# Nanobody design against a DUF5615 domain-containing protein

Target, a DUF5615 domain-containing protein from Alphaproteobacteria: MRFLLDENVAKSVCDMLIENGHEAEFVRDLLPAGSADQLVAALAEAQRSILVSHDKDFRSIAPRIPDGQRAKFRSLSMLRLMCPEFAAAGRVKHCLPFIELEFAESAKRHDTRMIVEVKKAMISIYL

Starting nanobody, numbered sequentially along the chain: DVQLVESGGGLVQPGGSLRLSCAASGRTISDHAMGWFRQAPGKAREFVVAISYSGITFDAVSLEGRFTISRDNAKNTVYLQINSLRPEDTAVYYCASYYRPPLSGGGSYDVLDYWGQGTLVTVSS

The two are predicted to dock like this:
């Protein structure tokens, strides 16, 4: 899997993903600081990258986009970290086998996107 | 509730093969994701291989494809085929499952809900 990490994601998450055989890059290494969320989302979708963020409001991007623009992001996969930053690398590593299975299952759905929230003790999957 | 019972562990020589079984009871596993994990003495439990409810498989890259998972939903059983056994494969092997409920606009599930008690595999010459 390929991951694109938002600025609030700990470097330990990036390092853990690379150590586990995945590709990971920070948004700040590809786009100027303060780039619009829509541009970040477009980059992630164009790369087939999973966008990783702690941002609570990132989930609201898709529902607030007008219907004509929602098709634009039907392939955008997101991994939302709803756990403390200091614990995020360990939490994602623990969930990573199931995140990978869910990503593979999402390829069979018509929109082909994965939306997963990693919480302290569970994960949530959205269709 | 589902109960998971692993079997087929034992003493094997390096280069040998072994097939572990995980028999499930209490609930059918046809809509469960299943996985194998292992724990060597003094080490953290590590992921080995998993299979989705639709048959998609994922294995740990460091194991170089020596571990193959399969499922037989008619027998309510999951298998682990271990080939080219090495001394470092010595561990207690655990079967695990999680139930993925039907999603109707959103849902959540825990990572792994059910575990077996494990079966010991010892690789020595």

All structures and binding effects described here are computed predictions, not laboratory measurements.

## Mutant 1

Q: The binder's Ser52, in CDR2, rests against target Glu105 and hydrogen-bonds to it. What follows from changing serine 52 to tyrosine?

A: The mutant comes out behind in the prediction, and the parent sequence stays. No reliable binding arrangement emerges, perhaps because the ring cannot fit so close to the target's helix.

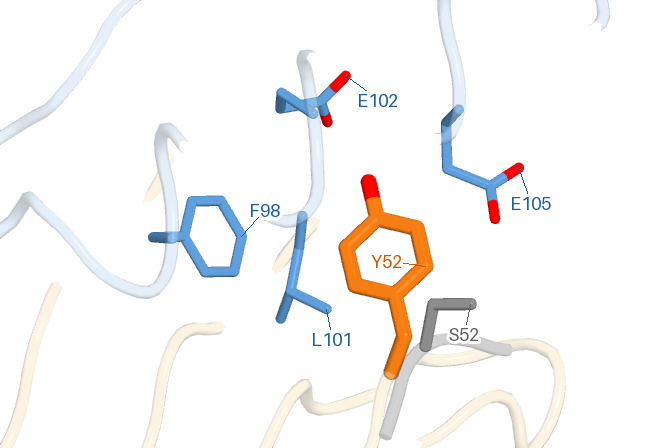
Serine 52 to tyrosine (old side chain gray, new orange), with target Phe98, Leu101, Glu102 and Glu105 in blue. Here and below, any dashes link polar atoms that lie close in one sampled model; the text follows the consensus of the predictions, so the two can differ.

## Mutant 2

Q: Binder Gly106, in CDR3, has no steady target contact. What does glycine 106 to arginine do?

A: Predicted binding is improved, and this becomes the parent sequence. Arg106 lies near target Arg70, a like charge, which hardly explains the gain. Changes nearby may matter more: binder Arg100 now meets target Ile125 and binder Val111 meets target Ile123, although binder Tyr109 leaves Ile125.

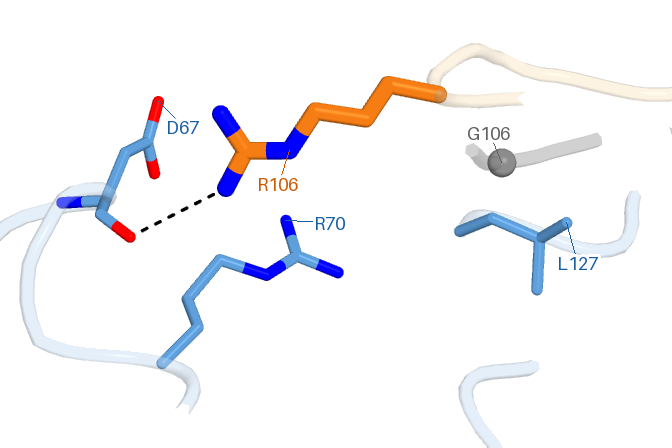
Glycine 106 to arginine, the old binder overlaid on the new pose, with target Asp67, Arg70 and Leu127.

## Mutant 3

Q: Binder Asp113, in CDR3, makes no lasting contact with the target. How does aspartate 113 to glutamate fare?

A: It scores above the parent sequence in the prediction and is kept. Glu113 hydrogen-bonds to target His94, and binder Ile56 gains contact with target Glu105. The extra methylene probably brings the same acidic group within reach of the histidine.

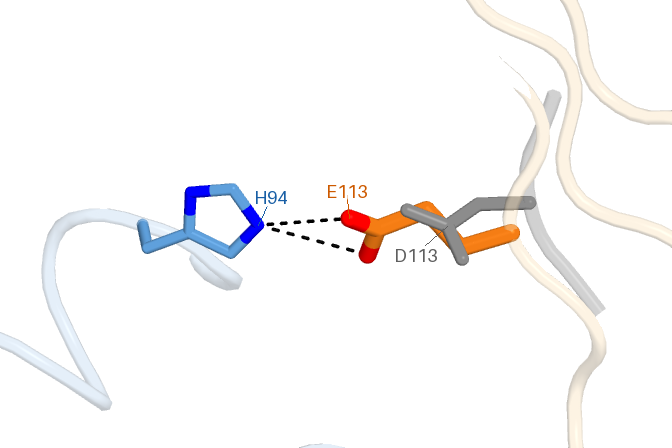
Aspartate 113 to glutamate, with target His94.

## Mutant 4

Q: Binder Phe58, in CDR2, lies against Pro97, Glu100 and Leu101 of the target's helix. What happens with phenylalanine 58 to valine?

A: Computed binding goes up, so the swap is carried forward. Val58 still touches Glu100 and Leu101, and binder Arg106 forms a salt bridge with target Asp67. A compact hydrophobic side chain may let the binder settle more comfortably on the helix.

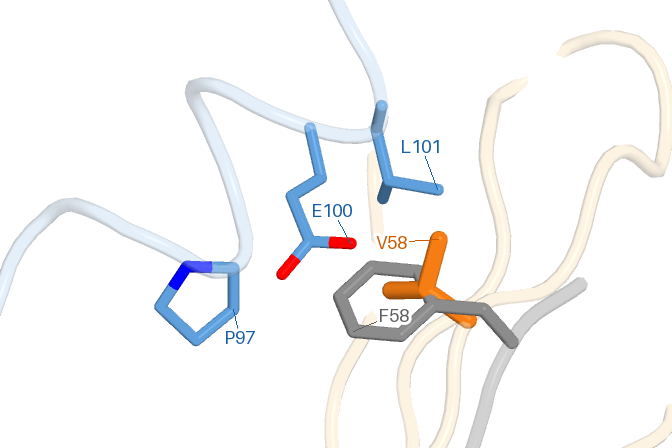
Phenylalanine 58 to valine, with target Pro97, Glu100 and Leu101.

## Mutant 5

Q: Binder Val111, in CDR3, touches target Phe98, Ile123 and Ile125, and its backbone hydrogen-bonds to that of Ile123. What is the effect of valine 111 to methionine?

A: Predicted binding is sharply reduced, and the swap is dropped. Met111 keeps the backbone bond and both isoleucines but loses Phe98. Binder Tyr109 replaces binder Arg100 against Ile125, and binder Arg106 leaves target Asp67 and Arg70. In this sequence context, the longer side chain seems to disturb the loop's fit.

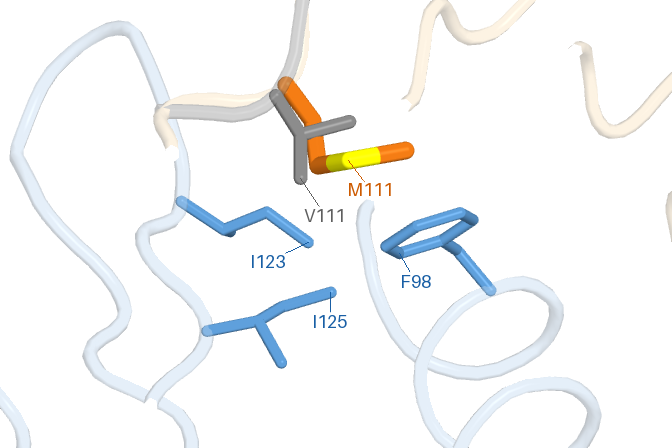
Valine 111 to methionine, with target Phe98, Ile123 and Ile125.

## Mutant 6

Q: Binder Thr28, in CDR1, has no regular partner on the target. Does threonine 28 to serine matter?

A: Predicted binding is essentially unchanged, so the parent sequence stays. Ser28 has no partner either, and a methyl group away from the interface probably counts for little.

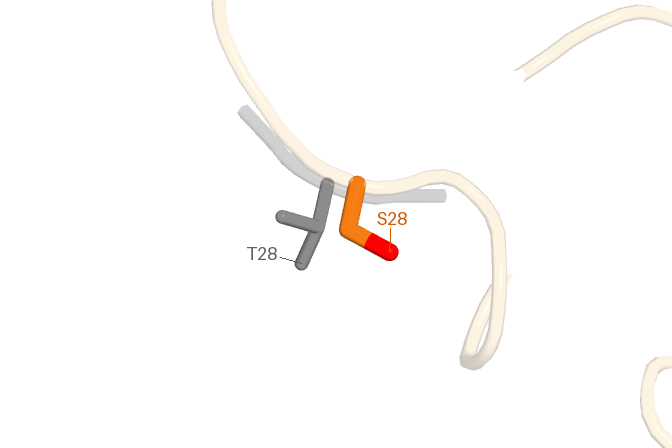
Threonine 28 to serine, with no target residue close enough to draw.

## Mutant 7

Q: Binder Met34, also in CDR1, makes no steady target contact. What about methionine 34 to valine?

A: The mutant comes out about level in the prediction and is not adopted. Val34 stays clear of the target. The salt bridge from binder Arg106 to target Asp67 disappears, suggesting that it contributes little.

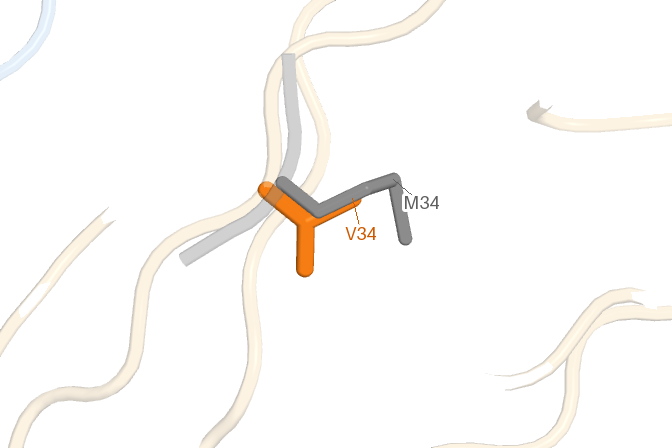
Methionine 34 to valine, with no target residue within drawing range.

## Mutant 8

Q: Binder Asp110, in CDR3, forms a salt bridge with target Lys119, touches Met122 and hydrogen-bonds to Ser124. What comes of aspartate 110 to asparagine?

A: Computed binding holds roughly steady, and Asp110 is retained. Asn110 loses the salt bridge but preserves the other contacts, so shape and hydrogen bonding appear to matter more here than charge.

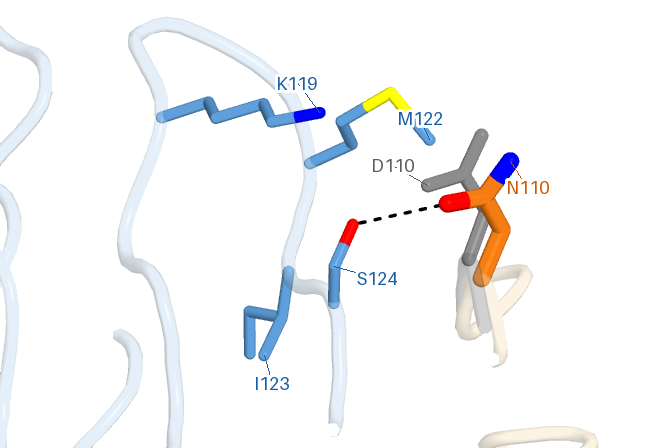
Aspartate 110 to asparagine, with target Lys119, Met122, Ile123 and Ser124.

## Mutant 9

Q: Binder Ser54, in CDR2, hydrogen-bonds to target Glu105 and Lys108. How does serine 54 to arginine compare?

A: It falls far behind in the prediction and is discarded. Arg54 touches both residues and forms a salt bridge with Glu105, but the serine's hydrogen bonds are gone. The binder also loses the links from its Tyr53 to Glu105, Leu103 to Leu127, and Arg106 to Asp67. A long, positive side chain probably cannot replace a small hydroxyl beside the lysine.

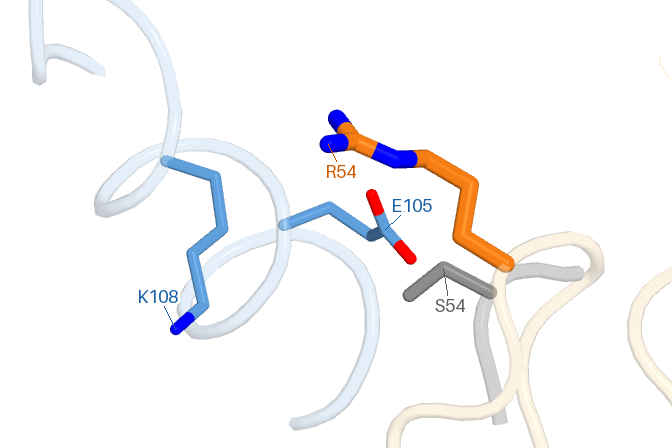
Serine 54 to arginine, with target Glu105 and Lys108.

## Mutant 10

Q: Binder Thr28 has no steady contact, Ser54 bonds to target Glu105 and Lys108, and Val111 touches target Phe98, Ile123 and Ile125. What results from combining threonine 28 to serine, serine 54 to threonine and valine 111 to methionine?

A: Computed binding goes down, and none of the swaps is kept. Ser28 remains unengaged, while Thr54 preserves the hydrogen bonds and also presses against Glu105. Met111 holds the backbone bond to Ile123, but its side chain touches only Ile125. Binder Phe37 gains target Phe98, while binder Tyr53 loses its bond to Glu105, and Tyr109 again displaces Arg100 at Ile125. The methionine is a plausible cause, given mutant 5, though the decline is milder here.

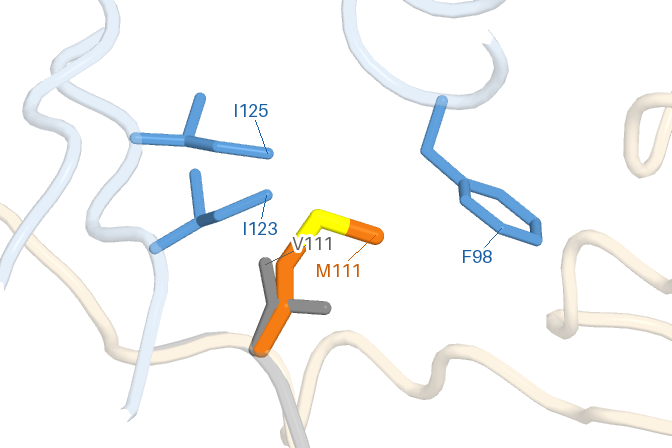
Valine 111 to methionine in mutant 10, with target Phe98, Ile123 and Ile125.

## Mutant 11

Q: Binder Gly107, in CDR3, shares a backbone hydrogen bond with target Leu127. What does glycine 107 to phenylalanine bring?

A: The prediction scores it below the parent sequence, which stays. The backbone bond survives, but the ring finds no partner. Binder Tyr109 shifts from Leu127 to Ile125, and binder Arg106 leaves target Asp67 and Arg70. The loop may need glycine's flexibility here.

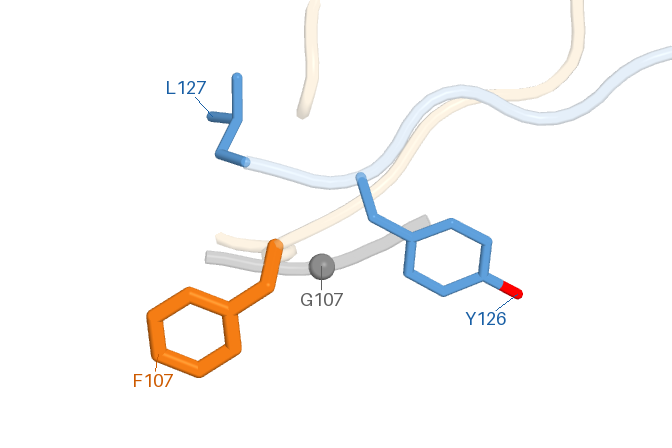
Glycine 107 to phenylalanine, with target Tyr126 and Leu127.

## Mutant 12

Q: In the current parent sequence, Ser52 touches target Leu101 as well as bonding to Glu105. How does serine 52 to tyrosine fare in this setting?

A: Predicted binding is greatly reduced, and the serine stays. As in mutant 1, no trustworthy complex is found, which strengthens the inference that this position has little room.

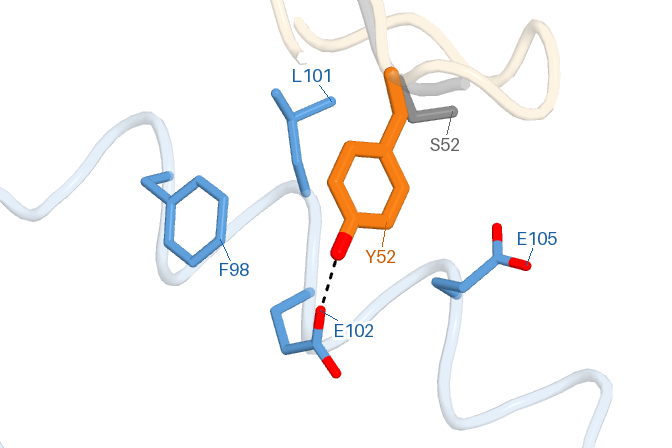
Serine 52 to tyrosine, with target Phe98, Leu101, Glu102 and Glu105.

## Mutant 13

Q: In CDR3, Arg100 forms a salt bridge with target Glu102, touches Ile125 and lies near Arg109. Binder Leu103 touches target Leu127, and binder Glu113 bonds to target His94. What follows from arginine 100 to lysine, leucine 103 to arginine and glutamate 113 to isoleucine together?

A: Computed binding drops steeply, and the mutant is set aside. Lys100 keeps only Ile125, while Arg103 and Ile113 have no steady contacts. In CDR2, Ser52 leaves target Leu101 and Tyr53 loses its bond to Glu105. The lost polar and hydrophobic contacts could all contribute, so no single swap can be blamed.

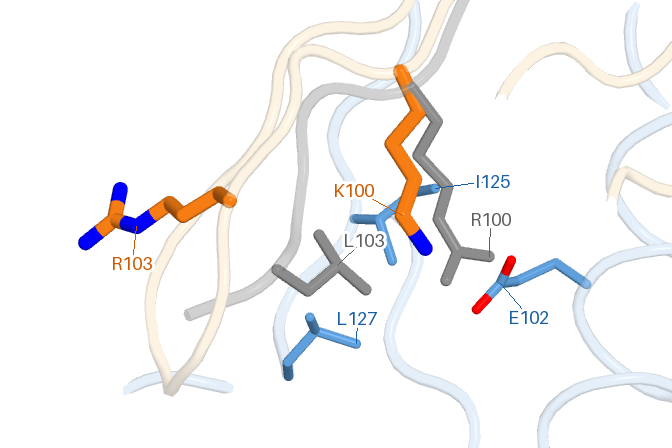
Arginine 100 to lysine and leucine 103 to arginine, with target Glu102, Ile125 and Leu127.

## Mutant 14

Q: Binder Ser54 bonds to target Glu105 and Lys108, Pro101 in CDR3 has no steady contact, and Val111 touches target Phe98, Ile123 and Ile125. What is the joint effect of serine 54 to threonine, proline 101 to arginine and valine 111 to methionine?

A: The mutant comes out ahead in the prediction and becomes the parent sequence. Thr54 keeps the hydrogen bonds, presses against Glu105 and adds a backbone bond to it. Arg101 only grazes target Met122. Met111 lies against target Glu102 and Ile125, still backbone-bonded to Ile123. Binder Phe37 and Ala50 gain target Phe98, and Phe37 also reaches His94. The links from binder Tyr53 to Glu105, Arg100 to Ile125, and Leu103 to Leu127 are lost.

Comparison with mutant 10 hints that replacing the rigid proline helps the loop accommodate methionine, but that swap is never tested alone.

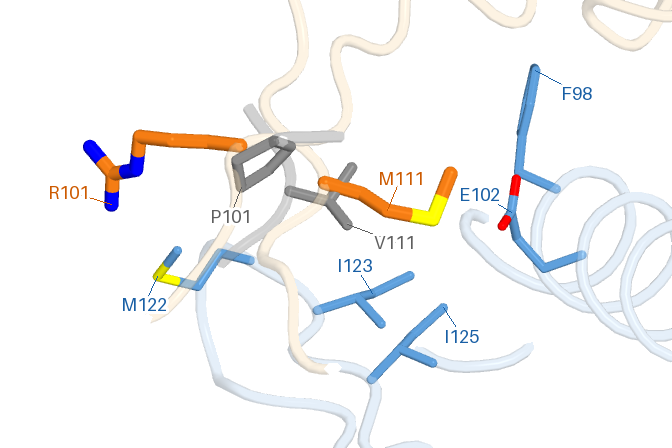
Valine 111 to methionine and proline 101 to arginine, with target Phe98, Glu102, Met122, Ile123 and Ile125.

## Mutant 15

Q: Binder Ile51, in CDR2, just brushes target Leu101. What does isoleucine 51 to leucine change?

A: Predicted binding is reduced, so isoleucine remains. Leu51 brushes the same residue, and the contacts do not explain the decline.

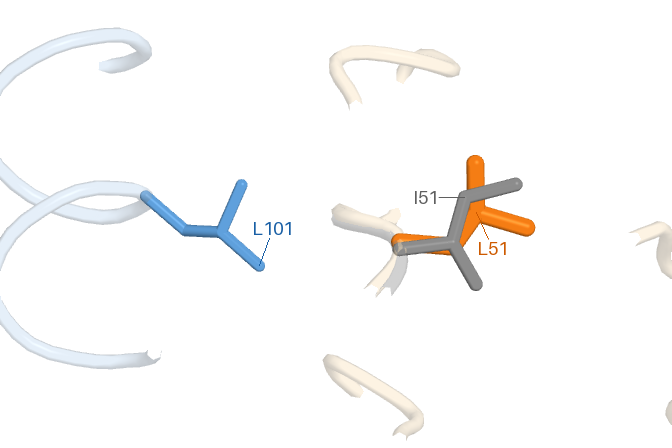
Isoleucine 51 to leucine, with target Leu101.

## Mutant 16

Q: Binder Thr54 sits against target Glu105 and hydrogen-bonds to both it and Lys108. What happens with threonine 54 to tyrosine?

A: It scores far below the parent sequence in the prediction and is rejected. Tyr54 still touches Glu105 and keeps the backbone bond, but the side-chain hydrogen bonds vanish. Its hydroxyl probably sits too far out to reach either partner.

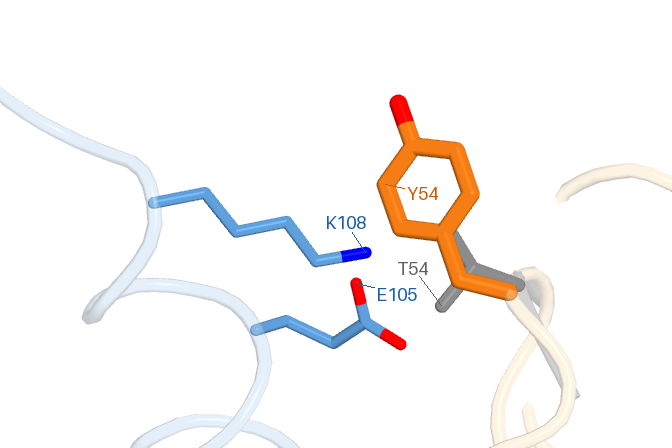
Threonine 54 to tyrosine, with target Glu105 and Lys108.

## What this target wants

The best design is mutant 14, which carries Thr54, Val58, Arg101, Arg106, Met111 and Glu113. It comes out far ahead of the starting nanobody in the prediction, with a confidently modelled interface.

Its sequence: DVQLVESGGGLVQPGGSLRLSCAASGRTISDHAMGWFRQAPGKAREFVVAISYTGITVDAVSLEGRFTISRDNAKNTVYLQINSLRPEDTAVYYCASYYRRPLSGRGSYDMLEYWGQGTLVTVSS

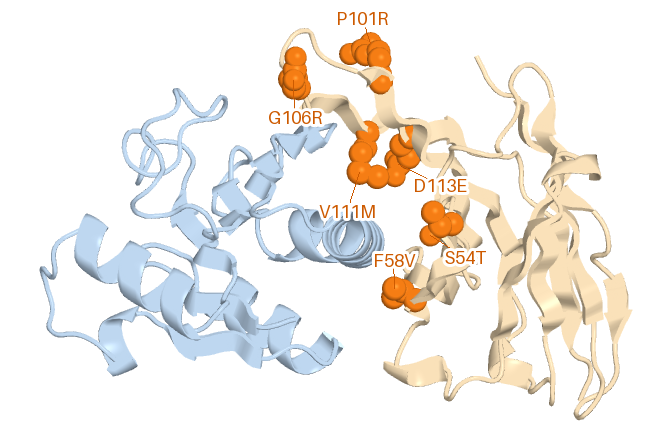
The final complex, target pale blue and binder pale orange, with side chains that differ from the start as orange spheres.

The predictions favor a binder that grips both the target's helix from His94 to Arg109 and its strand from Ile123 to Tyr126. On the helix, small hydroxyl side chains at binder positions 52 and 54 suit Glu105, with 54 also reaching Lys108. Binder Ile56 and the compact Val58 cover Leu101 and its neighbors, while binder Phe37, Phe47, Ala50 and Tyr98 surround target Phe98. Glutamate at binder position 113 reaches His94, and binder Arg100 pairs with Glu102.

Along the strand, binder Tyr109 and Met111 provide backbone hydrogen bonds and hydrophobic contact, though methionine is favored only together with Thr54 and Arg101. Binder position 110 accepts aspartate or asparagine. Arg106 is favored despite having no steady contact in the final model.

The predictions argue against bulky residues at binder positions 52 and 54, phenylalanine at 107, leucine at 51, and giving up Arg100, Leu103 and Glu113 together.